The target is a Cupin 2 conserved barrel domain-containing protein.

Target sequence: MSTFTRDNTELAVDVPGAGQQHRAEAGGMTIALERWNAGLDTAEWFADLPGGACQEPHWGYCLKGRVTMRYADGGTEEITAGQAYYIRPGHNAHLVEDTEFVEFTLADRTPGINTVELESAGQR

Starting minibinder sequence: SRREEVRRLRRSVREARSPEELARALRDVLAAGAPETRVFDLVVEVVKRSRLPDEMRKAAVYVFGAQGLGSEVIALNAALRQ

Co-folded model of the target and the binder:
Amino acid sequence: MSTFTRDNTELAVDVPGAGQQHRAEAGGMTIALERWNAGLDTAEWFADLPGGACQEPHWGYCLKGRVTMRYADGGTEEITAGQAYYIRPGHNAHLVEDTEFVEFTLADRTPGINTVELESAGQR
Amino acid sequence: SRREEVRRLRRSVREARSPEELARALRDVLAAGAPETRVFDLVVEVVKRSRLPDEMRKAAVYVFGAQGLGSEVIALNAALRQ
């Protein structure tokens, strides 16, 4: 299968009242089709992670909505519909609007790639 | 076989009795690859029946987070935050 829709991919994450992620793996990437509701803020969900943040880099395209990204270094960025994006490690998100996006992450679970980003972000 | 290895790894998750056992079992099954190693519902079940559910939840959250599985962290905390 070379094309992915919500109808032909696995519902991998389903959080009633908050959102959903459909997921497929192809070509060394995890491909996620995601819908999340306005008002979701990841800070409380990620509180128990190292640095209180997600350390996975993401590449994607925002199809609908608006998200404010907050980084551990104090930086902020906004992602809106019509934008391709790169989200660097050390991030949290606040969904300003109901948001829909396609997101790509590396399917390789070798610890070094994510660990390198974490060490760089955390060792300043 | 691959199928037998995955069944063994999932059993180790199911049988985990401590945060340390759960973290080790979960890391092992995730390292074996997706999609046949997907264990989210199993982890929720194991944590809910544990005598130390908060500590077991934190252990699973840490493993998922270290593997870059942020959506699973959201889902796990939503399912287990009582």
């Amino acid at each position: 299968m070379s094309t992915f829709t919500r109808d032909n991919t696995e519902l991998a994450v389903d959080v009633p009242g908050a959102g959903q992620q459909h997921r497929a793996e192809a070509g060394g990437m995890t491909i996620a089709l995601e819908r999340w509701n306005a008002g979701l803020d990841t800070a409380e969900w990620f509180a128990d992670l190292p640095g209180g943040a997600c350390q996975e880099p993401h590449w994607g395209y925002c199809l609908k909505g608006r998200v404010t990204m907050r980084y551990a270094d104090g930086g902020t960025e906004e992602i809106t519909a019509g934008q391709a994006y790169y989200i660097r490690p050390g991030h949290n998100a606040h969904l300003v609007e109901d948001t829909e996006f396609v997101e790509f992450t590396l399917a390789d679970r070798t610890p070094g790639i994510n660990t390198v980003e974490l060490e760089s972000a955390g060792q300043r | 076989s691959r199928r037998e290895e995955v069944r063994r790894l999932r059993r180790s998750v199911r049988e985990a009795r401590s945060p340390e056992e759960l973290a080790r079992a979960l890391r092992d099954v995730l390292a074996a690859g997706a999609p046949e190693t997907r264990v989210f519902d199993l982890v929720v079940e194991v944590v809910k029946r544990s005598r130390l559910p908060d500590e077991m939840r934190k252990a699973a959250v840490y493993v998922f987070g270290a593997q870059g599985l942020g959506s699973e962290v959201i889902a796990l905390n939503a399912a287990l935050r009582q």

All structures and binding changes described here are computed predictions, not experimental observations.

## Mutant 1: A75D

A75D puts an acid in binder helix 5. The starting design, which is the first reference, has no reliable placement on the target, so Ala75 has no assignable contacts. With this replacement, the binder ends up with weaker predicted binding. Its placement remains uncertain, leaving the decline unexplained, and the reference stays.

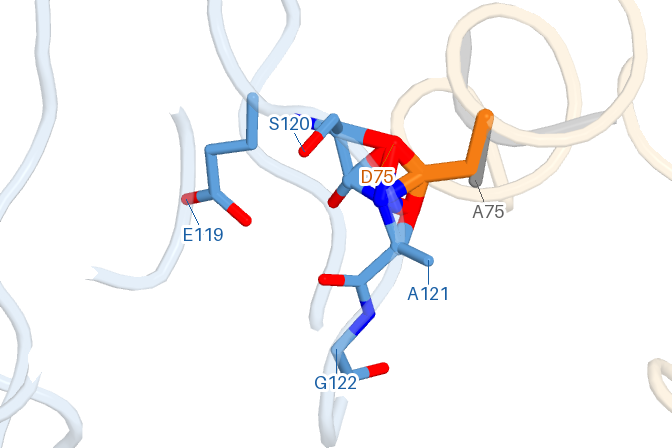
A75D near target Glu119, Ser120 and Ala121, with the old binder overlaid on the new pose, the old side chain gray, the new one orange and target residues blue. Only one of the repeated predictions is pictured each time, with dashes for its possible hydrogen bonds; the text follows the consensus of the predictions, so the two can differ.

## Mutant 2: R38F and R81K

R38F in helix 3 and R81K near the binder's C-terminus replace arginines whose partners are likewise unknown. Modeling suggests that the binder roughly retains its affinity. Phe38 finds no lasting partner and Lys81 only grazes target Glu44, probably too little to matter. Neither replacement is kept.

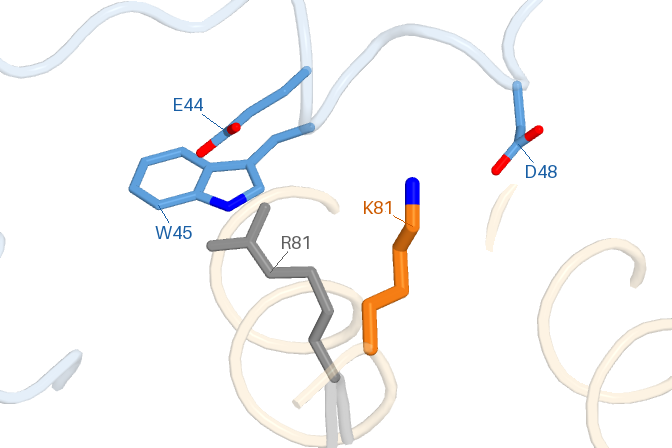
R81K with target Glu44, Trp45 and Asp48.

## Mutant 3: T37S and Y62R

T37S removes a methyl group in helix 3, and Y62R adds a positive charge in helix 4; neither old residue has defined contacts. For this pair, predicted binding gets better, and the mutant becomes the reference. The binder now has a defined position, with Arg62 hydrogen-bonding to the backbone of target Asp48. Ser37 makes no consistent contact, so Arg62 is the likelier contributor, though neither is tested alone.

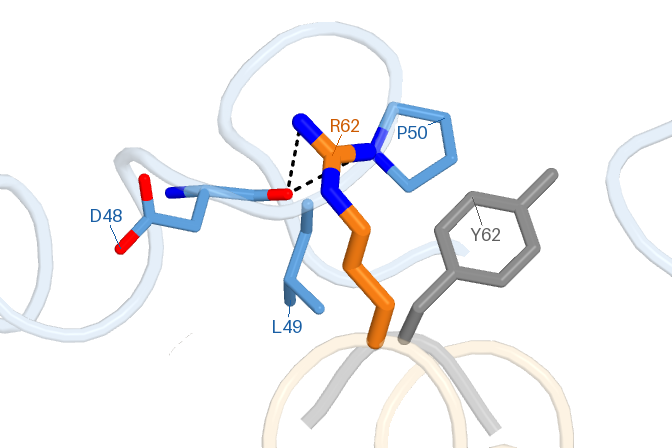
Y62R with target Asp48, Leu49 and Pro50.

## Mutant 4: S71G

S71G removes a helix 5 side chain that rests against target Val13 and hydrogen-bonds to target Gln21. The binder ends up binding better in the model, and S71G is carried forward. Gly71 only brushes those same residues. Since the gain comes despite a lost hydrogen bond, the site may be cramped, with glycine letting the helix sit more comfortably.

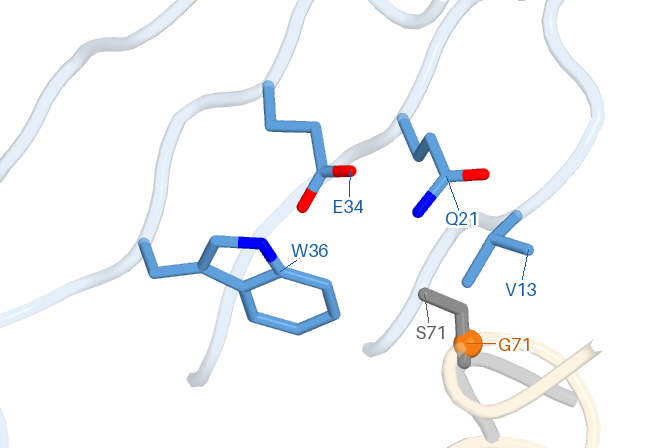
S71G with target Val13, Gln21, Glu34 and Trp36.

## Mutant 5: G71R and N77E

G71R and N77E both alter helix 5, where Gly71 skims target Val13 and Gln21, and Asn77 lies against target Trp45 and hydrogen-bonds to its backbone. Modeling suggests a large loss of affinity, and the reference stands. The binder can no longer be placed reliably. Arginine may crowd a tight site, and glutamate cannot donate a hydrogen bond as asparagine can; either could be responsible.

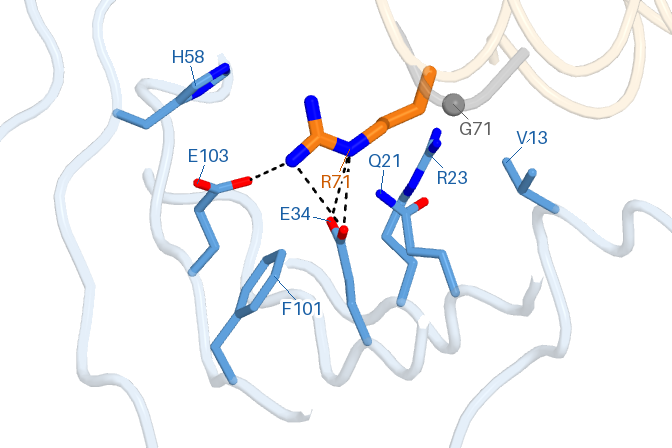
G71R with target residues including Val13, Gln21, Arg23 and Glu34.

## Mutant 6: G65E and N77V

G65E adds an acid in helix 4, where Gly65 lightly contacts target Leu49, while N77V replaces the asparagine bonded to target Trp45. Here, predicted binding gets much worse, and both replacements are dropped. No dependable binding arrangement emerges. Losing the Asn77 amide is a plausible cause shared with the previous mutant, but a bulky charge beside the target leucine could also be costly.

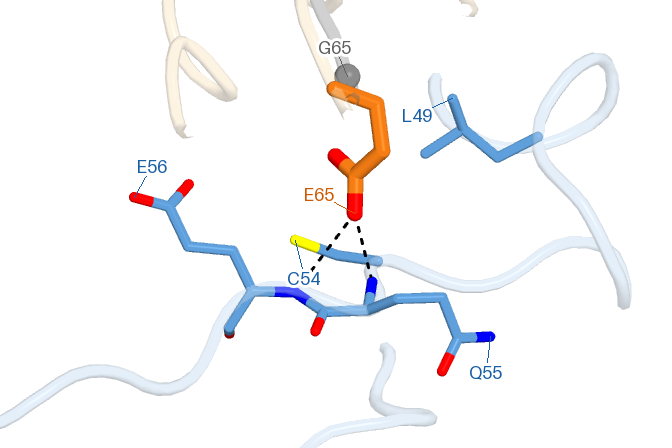
G65E with target Leu49, Cys54, Gln55 and Glu56.

## Mutant 7: R3E

R3E reverses a charge in helix 1, where Arg3 has no persistent target contact. The binder ends up with about the same predicted affinity, and the reference is unchanged. Glu3 also stays out of the interface, which probably explains the tolerance.

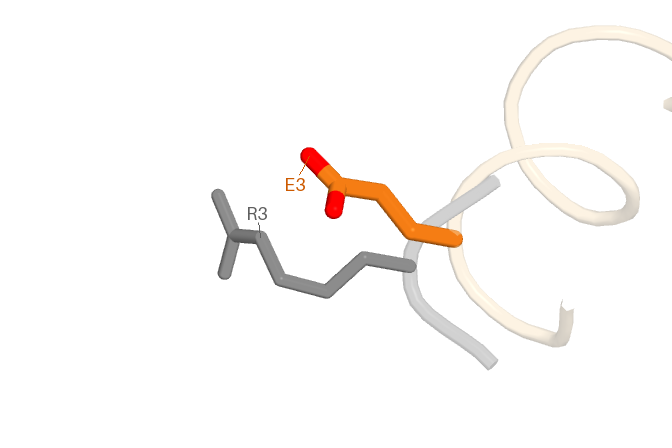
R3E, with no target residue near enough to show.

## Mutant 8: P35Y and E36T

P35Y and E36T alter the loop before helix 3. Pro35 has no regular partner, while Glu36 forms a salt bridge with target Arg109 but also sits near the like-charged target Glu25. Modeling suggests that the binder gains affinity, making this the reference.

Tyr35 grazes target Arg23, Thr36 grazes target Glu10, and binder Ser37 gains a backbone hydrogen bond to that glutamate. This bond and relief of charge repulsion may outweigh the lost salt bridge, although the replacements' effects cannot be separated.

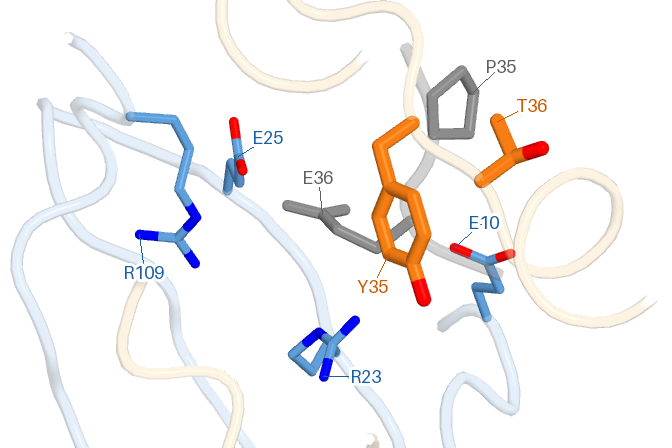
P35Y and E36T with target Glu10, Arg23, Glu25 and Arg109.

## Mutant 9: L30P, S37K and I74V

L30P changes a helix 2 leucine that skims target Arg109, and S37K replaces the serine hydrogen-bonded to target Glu10. I74V shortens a helix 5 side chain nestled among target Val15, Trp36, Trp45 and Phe46. With this combination, predicted binding gets far worse, so the reference remains.

Pro30 is disengaged, Lys37 leans on target Leu11, and Val74 reaches only target Trp45 and Phe46. Binder Lys58 and Arg62 also lose their interactions with target Asp48, and binder Arg81 its packing against target Trp45. An underfilled hydrophobic patch, lost hydrogen bonds and a proline-distorted helix could all contribute.

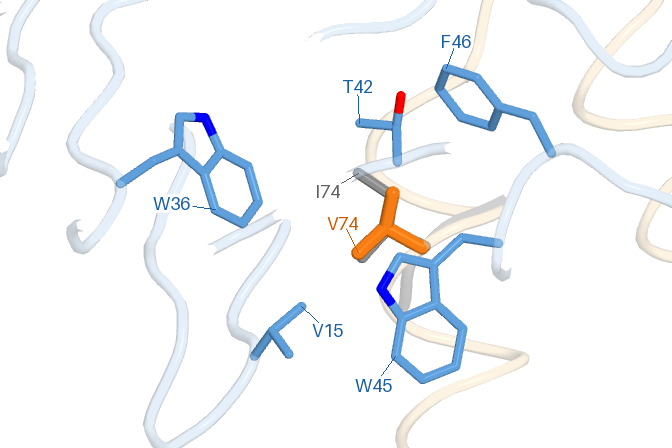
I74V with target Val15, Trp36, Trp45 and Phe46.

## Mutant 10: R57N, I74D and A78F

R57N replaces the helix 4 arginine salt-bridged to target Asp48. I74D replaces the isoleucine in the hydrophobic patch, and A78F enlarges a helix 5 alanine lying against target Trp45. The binder ends up with far weaker predicted binding, and the mutant is set aside. Its position is too uncertain to assign contacts. Burying aspartate among aromatic rings is probably costly, though the other replacements may share the blame.

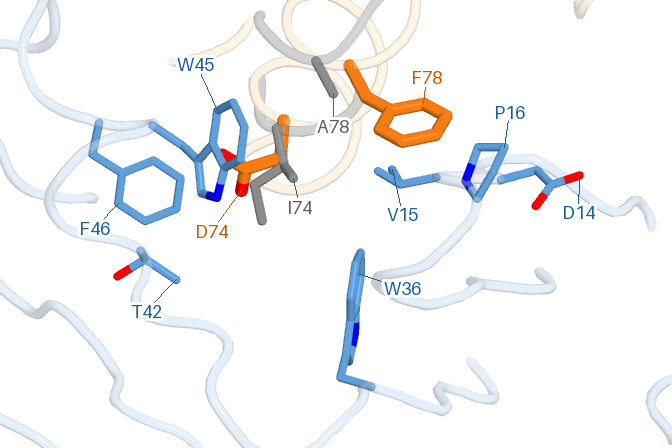
I74D and A78F, overlaid on the reference pose, with target Val15, Trp36, Trp45 and Phe46.

## Mutant 11: L30A and V61L

L30A trims the leucine that skims target Arg109, and V61L lengthens a helix 4 valine packed against target Leu49. Modeling suggests that the binder loses affinity, and neither is retained.

Ala30 brushes target Arg109 and Pro111, while Leu61 meets target Asp48 and Leu49 only lightly. Binder Val73 gains packing against Leu49, but binder Ser37 loses its backbone hydrogen bond to target Glu10. These more distant changes suggest that the binder shifts into a poorer fit.

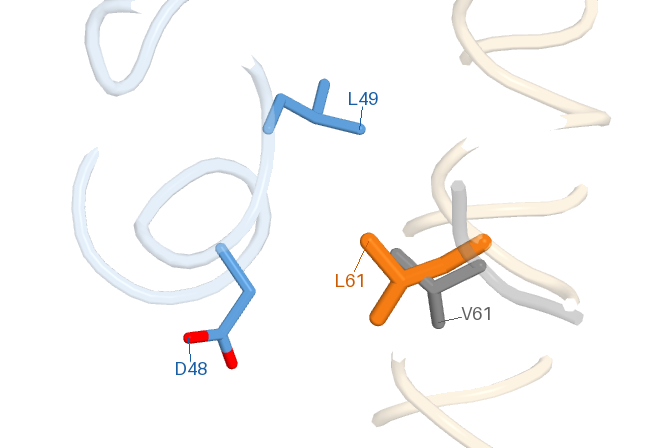
V61L with target Asp48 and Leu49.

## Mutant 12: K58Q, G68N and E72F

K58Q neutralizes a helix 4 lysine resting on target Asp48, and G68N enlarges a loop glycine that grazes target Glu56. E72F replaces a helix 5 glutamate that lies against target Val13 and forms a salt bridge with target Arg23. For this set, predicted binding gets much worse, leaving the reference in place. The model yields no trustworthy complex. Removing complementary charges from both helices is a possible cause, as is restricting the loop.

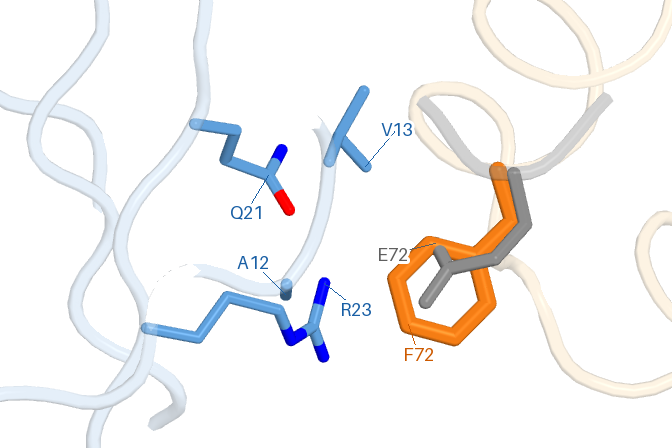
E72F with target Ala12, Val13, Gln21 and Arg23.

## Mutant 13: S37R, R62L and L69R

S37R and R62L replace residues hydrogen-bonded to target Glu10 and the target Asp48 backbone, respectively. L69R changes a loop leucine in light contact with target Arg23 and Arg109. The binder ends up with stronger predicted binding, and all three enter the reference.

Arg37 keeps the backbone hydrogen bond to target Glu10 and lies along that residue, while Leu62 packs against target Leu49. Arg69 forms a salt bridge with target Glu25, despite the nearby positive charge of target Arg23. Matching bases to acids and leucine to leucine plausibly explains the gain, but no single replacement can be credited.

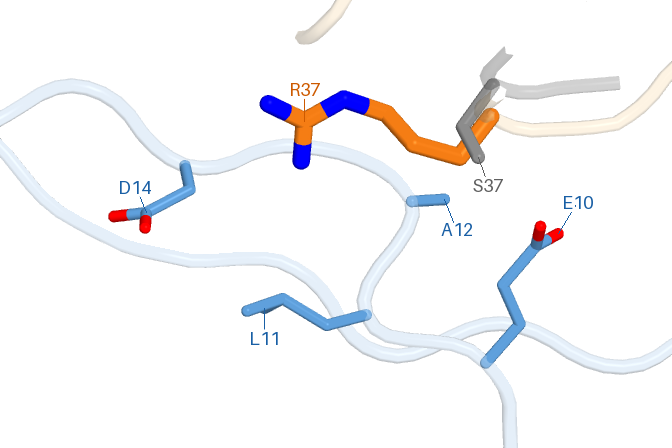
S37R with target Glu10, Leu11, Ala12 and Asp14.

## Mutant 14: R57H and G71L

R57H replaces the arginine paired with target Asp48, and G71L adds bulk where Gly71 skims target Val13, Gln21 and Trp36. Modeling suggests a large drop in affinity, and the reference is kept.

Leu71 presses against those same residues, but His57 has no stable partner. Binder Arg37, Lys58 and Val61 lose their packing against target Glu10, Asp48 and Leu49, respectively. Leucine may wedge the surfaces apart, consistent with the benefit of S71G, although the missing salt bridge may matter too.

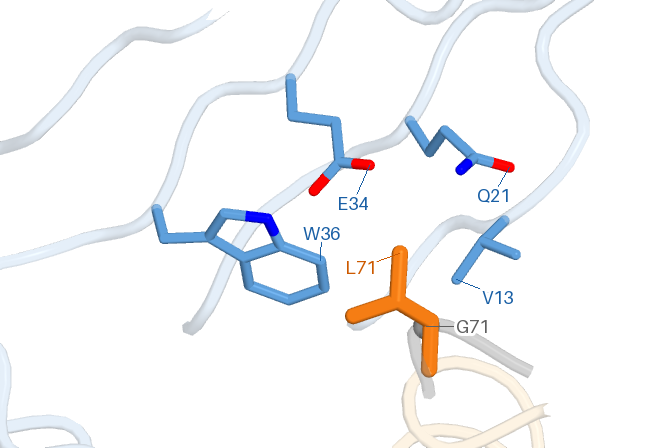
G71L with target Val13, Gln21, Glu34 and Trp36.

## Mutant 15: L30A, L62R and F64L

L30A shortens a leucine now grazing target Asp108, and L62R restores arginine where Leu62 meets target Leu49. F64L changes a helix 4 residue outside the interface. In this case, predicted binding gets worse, and none is adopted.

Ala30 brushes target Pro111, Leu64 remains unengaged, and Arg62 regains its bond to the target Asp48 backbone. Binder Arg37 loses packing against target Glu10, as does binder Ile74 against target Val15. Leucine may suit position 62 better than arginine, but L30A also appears in the weaker mutant 11 and could contribute.

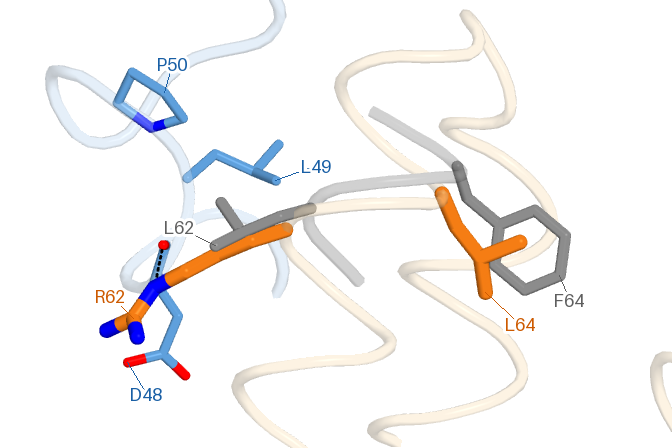
L62R and F64L with target Asp48, Leu49 and Pro50.

## Mutant 16: K58R

K58R preserves the positive charge of the lysine resting on target Asp48. The binder ends up binding about as well as before in the model, so Lys58 stays. Arg58 keeps the packing and adds a salt bridge to the aspartate, while binder Val61 loses its packing against target Leu49. The gain and loss may cancel.

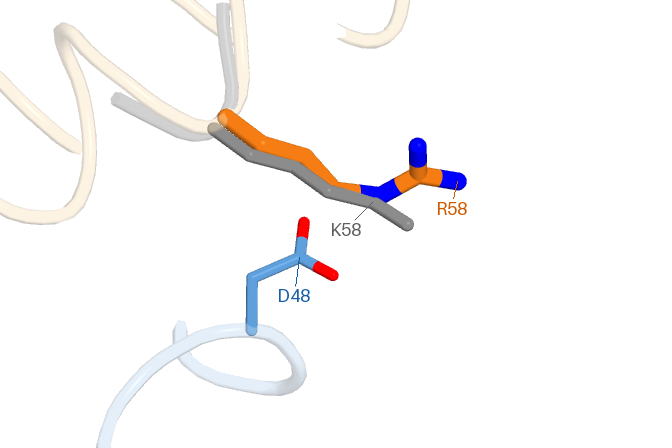
K58R with target Asp48.

## Mutant 17: R57K, K58Q and A66S

R57K and K58Q replace the basic residues engaging target Asp48, and A66S changes a helix 4 alanine that skims target Glu56. Modeling suggests that affinity falls, and the reference holds.

Ser66 keeps that light contact, but neither Lys57 nor Gln58 holds on to the target. Binder Val61 and Leu62 also stop packing against target Leu49. Helix 4 appears to loosen, suggesting that positive charge at position 57 is not enough by itself.

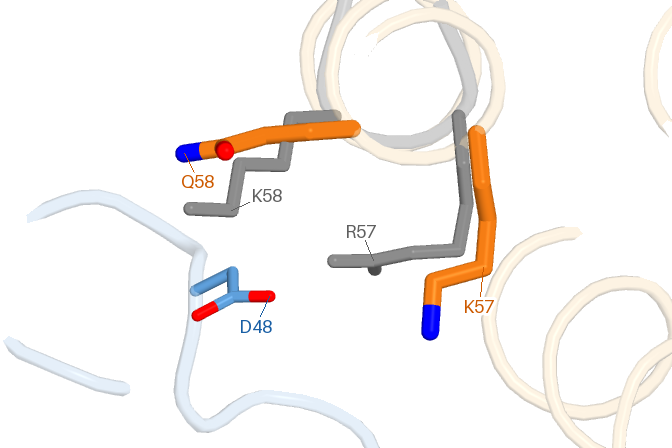
R57K and K58Q with target Asp48.

## Mutant 18: G68Y

G68Y places an aromatic ring in the loop between helices 4 and 5, where Gly68 lightly contacts target Glu56 and His58. With this replacement, predicted binding gets worse, and glycine is retained.

Tyr68 lies against target Gln55, Glu56, Pro57 and Arg109, making a backbone hydrogen bond to the last. Binder Val73 gains packing against target Leu49, but binder Leu62 loses it, and binder Arg69 now presses against the like-charged target Arg109. Repulsion and displaced packing may outweigh the added contacts.

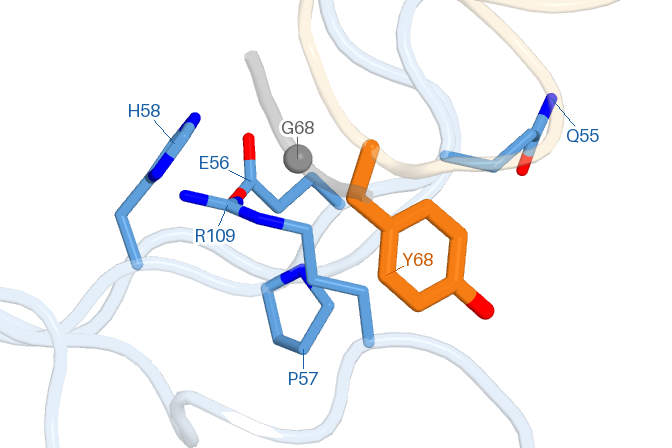
G68Y with target Gln55, Glu56, Pro57, His58 and Arg109.

## The final design and what the predictions favor

Mutant 13 ranks best overall, with far better predicted binding than the start and a confidently modeled interface. It differs from the start by P35Y, E36T, T37R, Y62L, L69R and S71G.

Final sequence: SRREEVRRLRRSVREARSPEELARALRDVLAAGAYTRRVFDLVVEVVKRSRLPDEMRKAAVLVFGAQGRGGEVIALNAALRQ

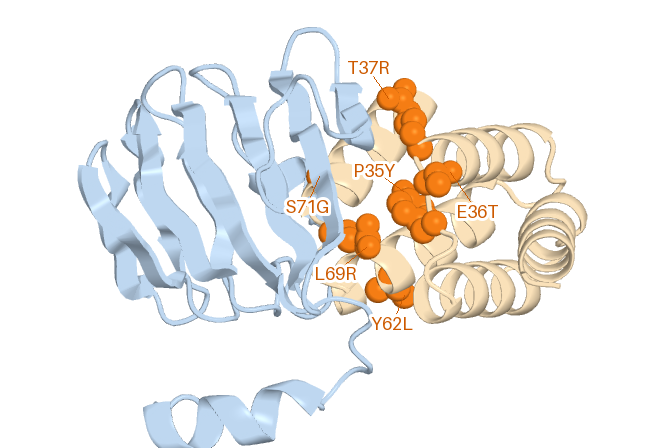
The final complex, with the target pale blue, the binder pale orange and side chains that differ from the start as orange spheres.

The predictions favor a binder whose helix 5 fits closely against the target's hydrophobic patch. Binder Ile74 spans target Val15, Trp36, Trp45 and Phe46, with binder Val73 also on Phe46 and binder Ala78 on Trp45. The amide of binder Asn77 suits the target Trp45 backbone. Glycine at binder position 71 has the most direct support, since its benefit is isolated; most other preferences are inferred from combined replacements.

Around this patch, the predictions favor complementary chemistry: basic binder Arg57 and Lys58 (or Arg58) at target Asp48, and aliphatic binder Val61 and Leu62 at target Leu49. Binder Arg37, Arg69 and Glu72 face the oppositely charged target Glu10, Glu25 and Arg23, respectively.

They disfavor bulk at binder positions 68 and 71, a shorter or charged residue at 74, loss of the amide at 77, and replacements that release helix 4 from target Asp48 and Leu49.